Interviewer: How does this starting minibinder sit on its target, a CBS domain-containing protein from Pseudomonadota?

Target: MTHRTIRDILQTRTLVKVRPETRVGEVARRMRDSYVGAALVMEGEHLIGIFTERDVLDRVVAEGRDPDVTEIQEVMTAGPIRVGLDMTTVDAARTMKERRLRHLPVEENGNIVGVVSVRDFLNDEVSVYLM

Starting binder: DEEEWSKEDLIAFLDFVNQDLRDEFTDRIFFNRFFGDGDEEEIEEIIEEFEKFEKLIEKLLKKLEKQ

Folding the sequences together gives this model.
């Protein structure tokens, strides 16, 4: 087995970054158009929240909120867990399992450089170990 | 080193993903119907992706049993 890190599996892809006052409907349409399962809520360069496809069900629709007037900061997960590029893939997987997370924002030197997902681990890391 | 993938870590991760997989794709379908135009071809593509990952997990778990 190898000692791989998030740096080894992080893929270059579009990140949906939005301001806290952005309306949920706009955020969701950008997520759909960019084919991502999560949006990053940024205040300047700082990650302050994350909003996922699951949050649409749990925090928008189930609570009867109007996505065209609700701001993303009202329904986001504030202060999300983030990880560094040097975290091992084993530790990242354990974090996802323990915290029941589908997405981990990746930080380098105070900047968000990507997001890894559970499916990234299946396609890239776990399949490589078993091939 | 305790940071290497063990067989037990792989099984635990695959079990976690397998248990969450249906919920994840149900959430994706709901999201696309609510914010999309309800295109049945897009929904079918999501279902096919779900089935692909379901088969992948089954294959990986079977391969682990043979080790």
């Amino acid at each position: 087995m190898t000692h791989r890190t998030i740096r080894d599996i992080l893929q270059t892809r579009t990140l949906v970054k939005v301001r806290p006052e952005t309306r949920v409907g706009e955020v969701a349409r950008r997520m759909r158009d960019s084919y991502v399962g999560a949006a990053l809520v940024m205040e300047g360069e700082h990650l302050i929240g994350i909003f996922t496809e699951r949050d649409v069900l749990d925090r928008v629709v189930a609570e009867g909120r109007d996505p065209d007037v609700t701001e993303i900061q009202e329904v986001m997960t504030a202060g999300p867990i983030r990880v560094g590029l040097d975290m091992t893939t084993v530790d990242a997987a354990r974090t996802m399992k323990e915290r029941r997370l589908r997405h981990l924002p990746v930080e380098e030197n105070g900047n968000i450089v990507g997001v890894v997902s559970v499916r990234d681990f299946l396609n890239d890391e776990v399949s490589v170990y078993l091939m | 080193d305790e940071e290497e993938w063990s067989k037990e870590d792989l099984i635990a991760f695959l079990d976690f993903v397998n248990q969450d997989l249906r919920d994840e794709f149900t959430d994706r379908i709901f999201f696309n119907r609510f914010f999309g135009d309800g295109d049945e071809e897009e929904i079918e593509e999501i279902i096919e992706e779900f089935e692909k990952f379901e088969k992948l997990i089954e294959k990986l778990l079977k391969k682990l049993e043979k080790q």

Designer: Mainly through its first helix. Binder F13 and F16 lie near target A93 and M96, acidic residues meet target R54, R102 and R119, and binder F31 and F35 cover target A28 and V56. The second helix rests on target L122 and L130. All structures and binding effects here are computed and await experimental confirmation.

Interviewer: What happens with W5Q, F35M, I57F and K63V?

Designer: Predicted affinity decreases sharply. Binder W5 lay against target V90 and A93, and binder F35 against target A28, V56 and P67. Losing those rings may hurt, but the mutant cannot be placed reliably.

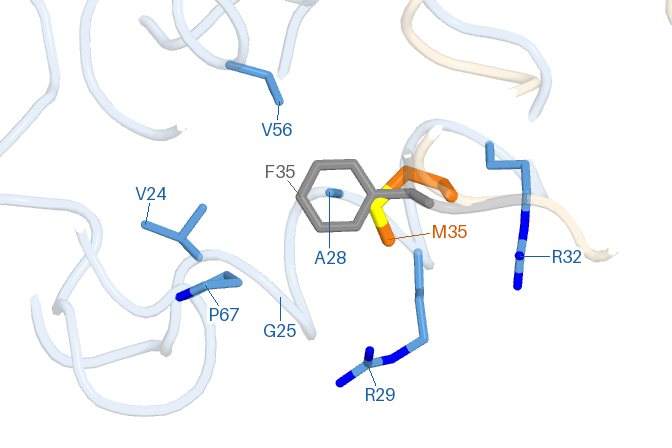
F35M near target A28, V56 and P67, with the old side chain gray, the new orange and target residues blue. Here and below, any dashes link polar atoms that lie close in one sampled model; a bond that most other predictions lack is treated as absent in the text.

Interviewer: And F13I, F16R, R28D and Q67L?

Designer: There is a large decrease in predicted affinity, with no dependable pose. Two aromatic rings leave the interface, and binder R16 may repel target K97 and R100.

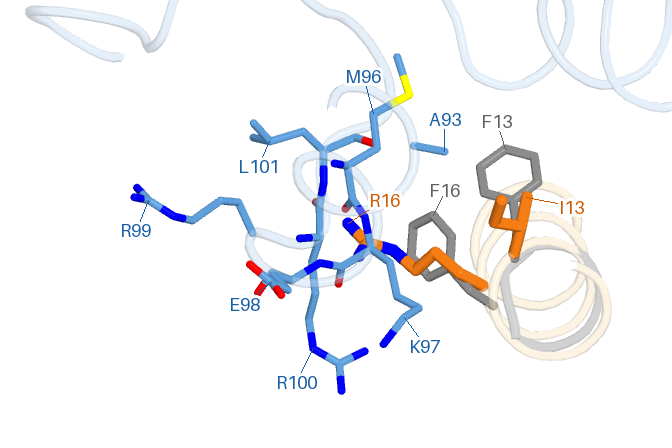
F16R and F13I, overlaid on the earlier pose, near target A93, M96 and K97.

Interviewer: What about D9E, D23E and D27E?

Designer: Predicted affinity increases, making this the working design. Binder E9 and E27 keep their salt bridges, while E23 gains one to target R54. Glutamate's extra carbon plausibly improves reach, though no swap is isolated.

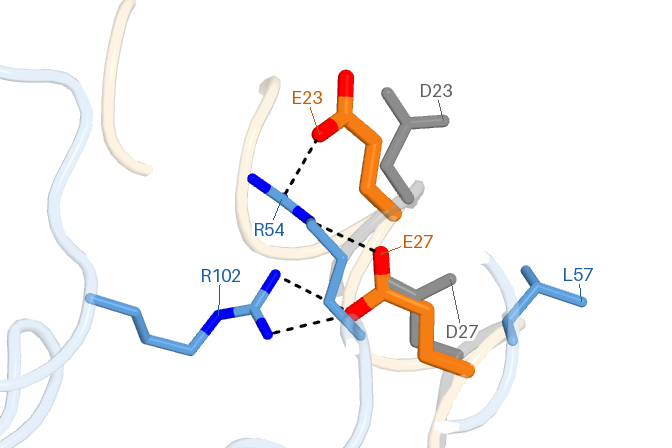
D27E and D23E beside target R54, L57 and R102.

Interviewer: How do F13L, D20G and E24D fare?

Designer: Predicted affinity decreases greatly. The smaller binder L13 loses target F121, and binder G20 gives up salt bridges to target R54 and R102. Glycine may also loosen the helix. Binder D24 keeps its bridges.

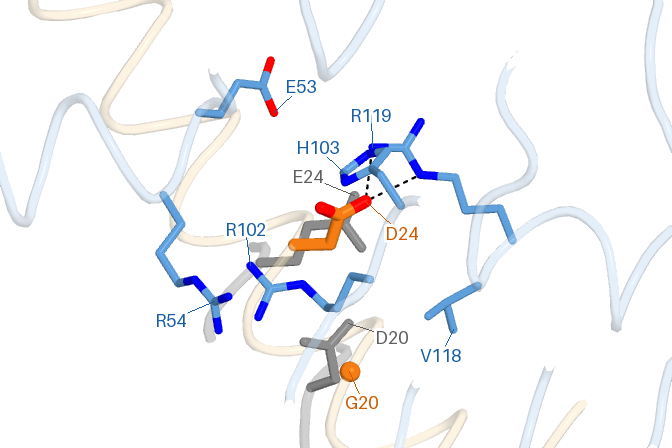
E24D and D20G near target R54, R102 and R119.

Interviewer: What of E2A, E3D and E9P?

Designer: They decrease predicted affinity steeply. Proline removes binder E9's salt bridge to target R94 and may distort the helix, while binder D3 sits near the similarly charged target D91.

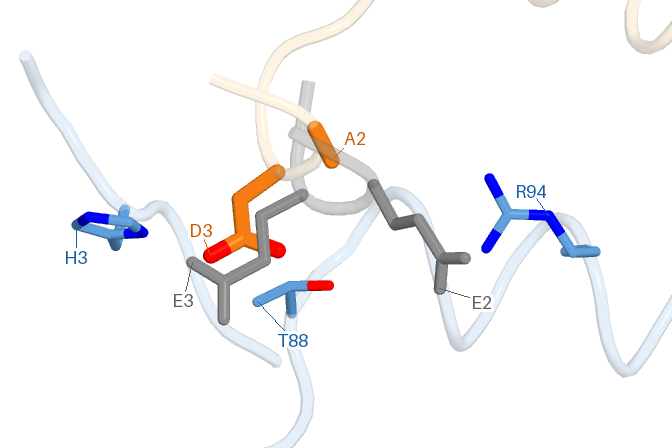
E3D and E2A near target H3, T88 and R94.

Interviewer: And F13W with N32F?

Designer: Predicted affinity increases, and both swaps carry forward. The broader binder W13 keeps target A93 and F121 and adds M96, K97 and V118. Binder F32 lies against target R32 and Y35, where asparagine made no lasting contact. Either ring could be responsible.

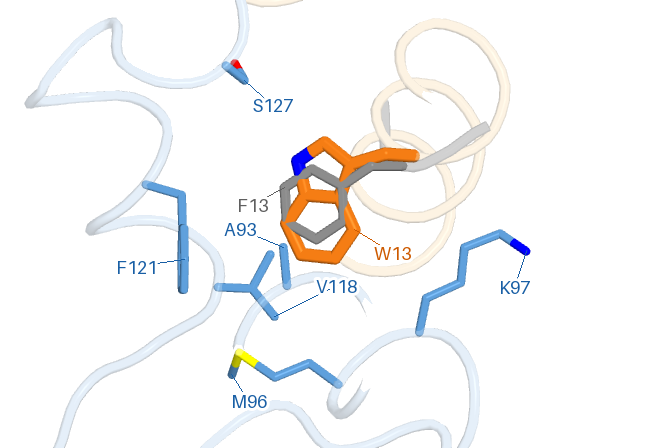
F13W among target A93, M96, K97, V118 and F121.

Interviewer: What do E3S, D20Y, E24R and R28Y do?

Designer: Predicted affinity decreases sharply, and the pose becomes uncertain. Binder D20, E24 and R28 all formed salt bridges. Reversing the charge at 24 probably clashes with target R102 and R119.

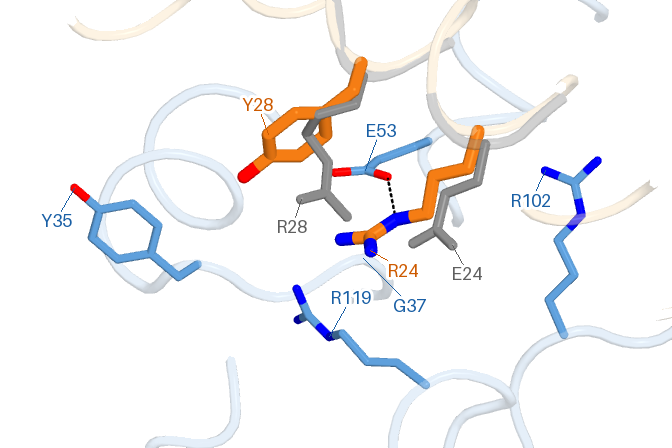
R28Y and E24R near target Y35, E53, R102 and R119.

Interviewer: How about W13F, F31M, L56I and K63E?

Designer: Predicted affinity is about unchanged, so the working design stays. Binder F13 covers less than tryptophan did, while binder I56 gains target L122. Losses and gains may cancel.

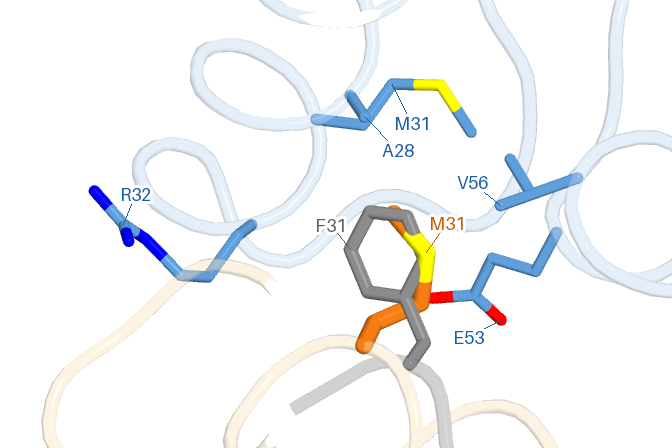
F31M beside target A28, M31, E53 and V56.

Interviewer: And E2K, E4T, W5M and F31M?

Designer: This mutant increases predicted affinity and becomes the working design. Binder M5 leaves tryptophan's site on target V90 and A93 for target L130, adding a backbone-to-backbone hydrogen bond. Binder K2 and T4 make backbone hydrogen bonds with target R94. This rearrangement seems the likelier cause, since binder M31 merely retains most of phenylalanine's contacts.

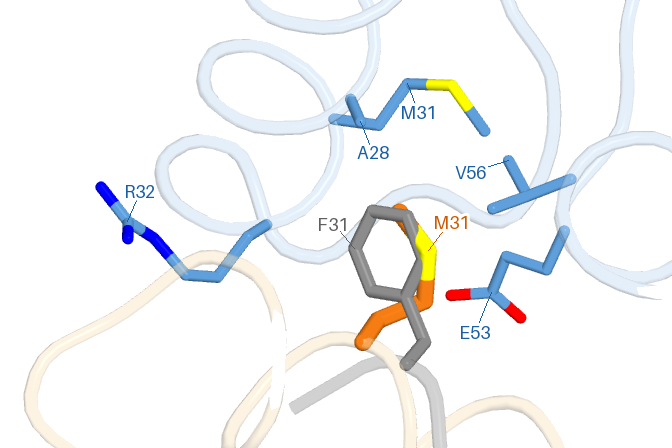
F31M among target A28, M31, R32 and V56.

Interviewer: What follows from M5F, E24H, F30M and E49L?

Designer: A large decrease in predicted affinity, without a trustworthy pose. Binder E24 and E49 both paired with target R119, so that arginine may be left unbalanced. The other swaps could contribute too.

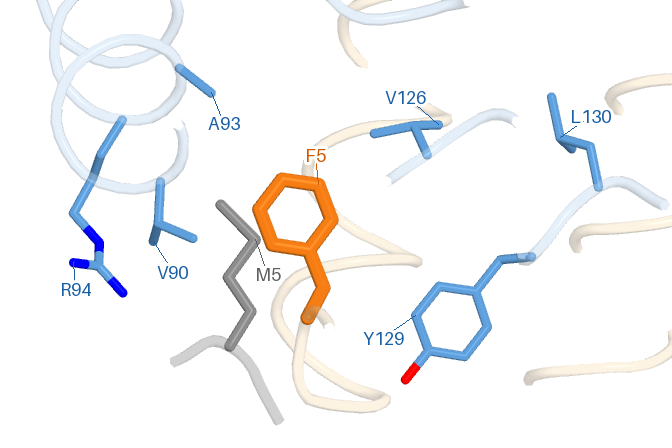
M5F near target V90, A93 and L130.

Interviewer: What about V17L with E49S?

Designer: Predicted affinity decreases. Binder L17 still touches target V118 and L122, whereas the short, neutral binder S49 loses the bridge to target R119. The contacts alone don't establish which swap matters.

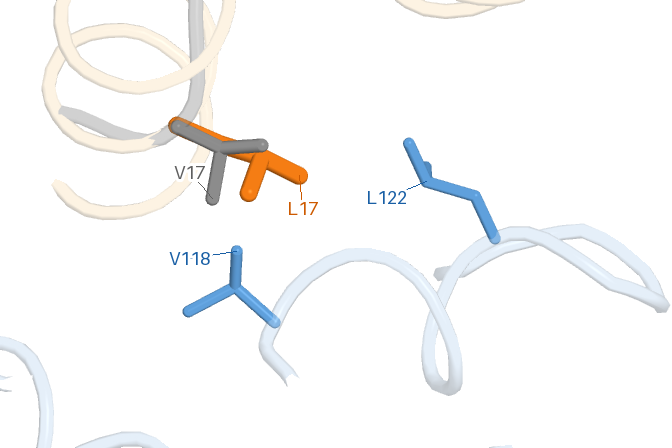
V17L beside target V118 and L122.

Interviewer: And D37K with E42I?

Designer: Predicted affinity holds roughly level, and neither is kept. Binder K37 gains a salt bridge to target D33 but approaches the positive target R32. Binder I42 loses glutamate's hydrogen bond to target Y35.

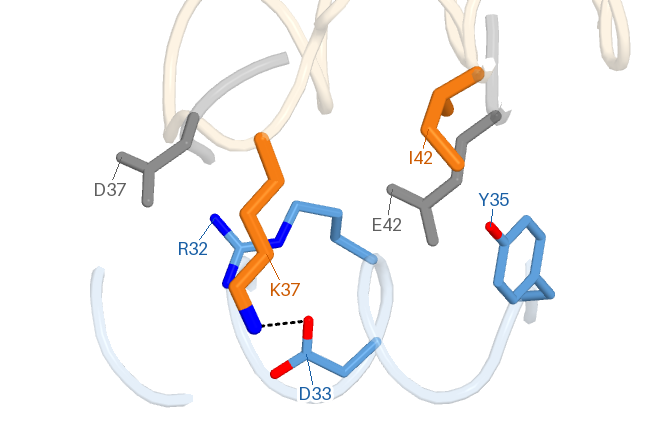
D37K and E42I near target R32, D33 and Y35.

Interviewer: How do E9R, F16M, V17I and E49T turn out?

Designer: Predicted affinity decreases heavily, and placement is unreliable. The acids that paired with target R94 and R119 are gone, as is the ring on target M96 and K97. Binder R9 may also repel target R94.

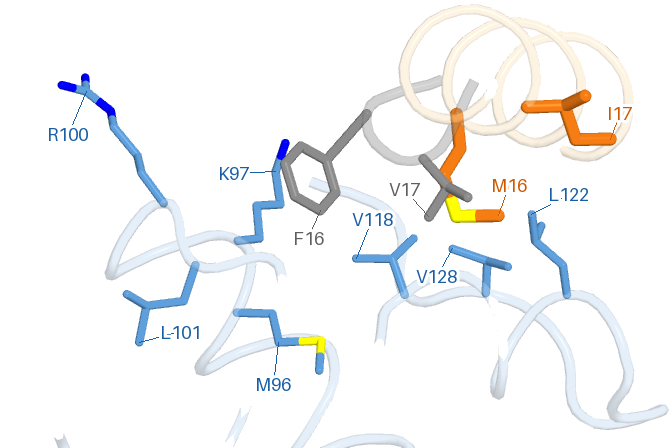
F16M and V17I near target M96, K97, V118 and L122.

Interviewer: What of R28L, F35I, E49I and I57W?

Designer: The decrease in predicted affinity is large, and the new contacts are uncertain. The swaps remove the charged partners of target E53 and R119, plus the ring over target A28. Binder W57 might crowd target L122.

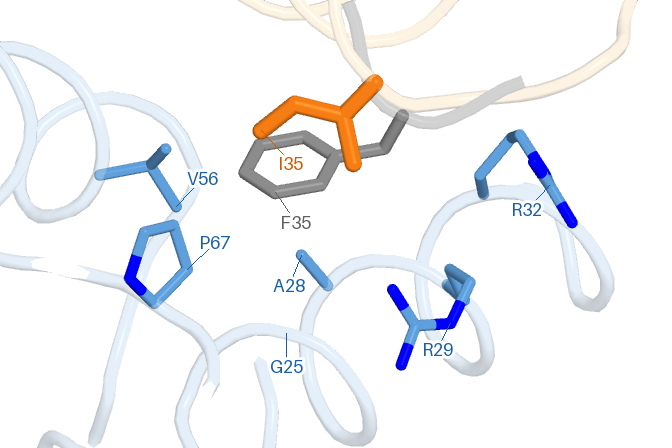
F35I, overlaid on the earlier pose, near target A28, V56 and P67.

Interviewer: And E3L, E24L, I47T and E51D?

Designer: Predicted affinity decreases greatly. Binder L24 still touches target R102 but cannot pair with target R119, a plausible cause. Binder positions 47 and 51 lie off the interface, though they could affect the fold.

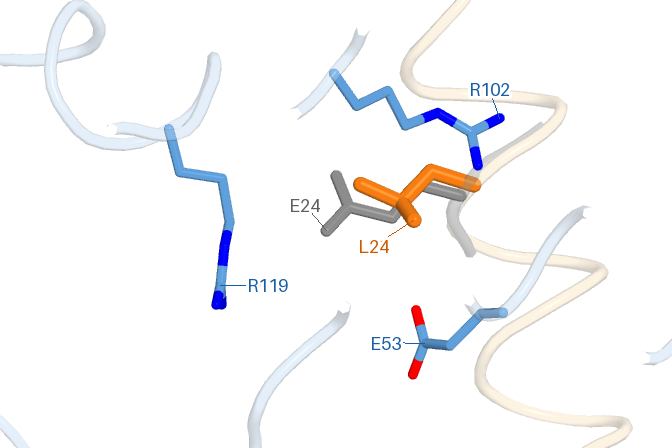
E24L beside target E53, R102 and R119.

Interviewer: What happens with V17L, D20A, E49Q and E54M?

Designer: Predicted affinity barely moves, and the working design stands. Binder positions 20 and 49 lose their salt bridges, although A20 still contacts target R102 and binder L21 gains target L122. So those bridges appear dispensable in this combination, and leucine at 17 tolerable.

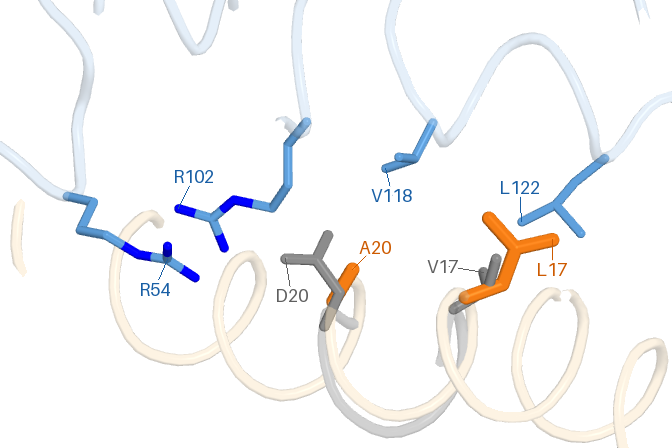
D20A and V17L near target R54, R102, V118 and L122.

Interviewer: How about L14A, E23M, F50V and F53L?

Designer: Together they decrease predicted affinity sharply. Binder M23 loses the bridge to target R54, and binder M5 releases target L130. Binder L53 keeps its contacts, but shrinking three hydrophobic side chains may weaken packing between the helices.

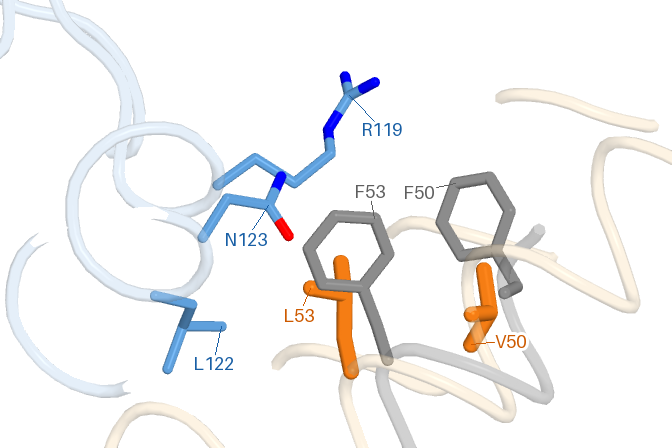
F53L and F50V near target R119, L122 and N123.

Interviewer: Which design comes out best overall?

Designer: The one carrying E2K, E4T, W5M, D9E, F13W, D23E, D27E, F31M and N32F. Its predicted affinity is far above the start's, and its interface is modelled with confidence.

Final binder: DKETMSKEELIAWLDFVNQDLREEFTERIFMFRFFGDGDEEEIEEIIEEFEKFEKLIEKLLKKLEKQ

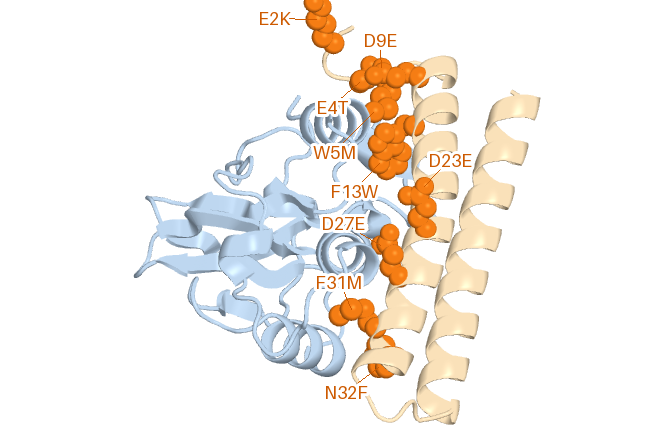
The final complex, with the target pale blue, the binder pale orange and side chains that differ from the start as orange spheres.

Interviewer: What does this target want from a binder?

Designer: The predictions favor a helix with an acidic middle between two hydrophobic patches. Glutamates at binder 23, 24 and 27 reach target R54, R102 and R119, supported by binder R28 pairing with target E53 and binder E9 with target R94.

On one side, they favor aromatics at binder 13 and 16, against target A93, M96, K97 and F121, with binder M5 on target L130. On the other, they favor phenylalanines at binder 30, 32 and 35, against target V61, Y35 and P67 respectively. Binder 31 accepts methionine or phenylalanine, and the second helix supplies hydrophobic cover for target L122.

Because the swaps came in groups, single-position lessons remain inferences. Still, the predictions argue against removing the acid at binder 24, aiming positive charges at the target's basic patches, putting glycine or proline in the first helix, and stripping the rings from binder 16 and 35.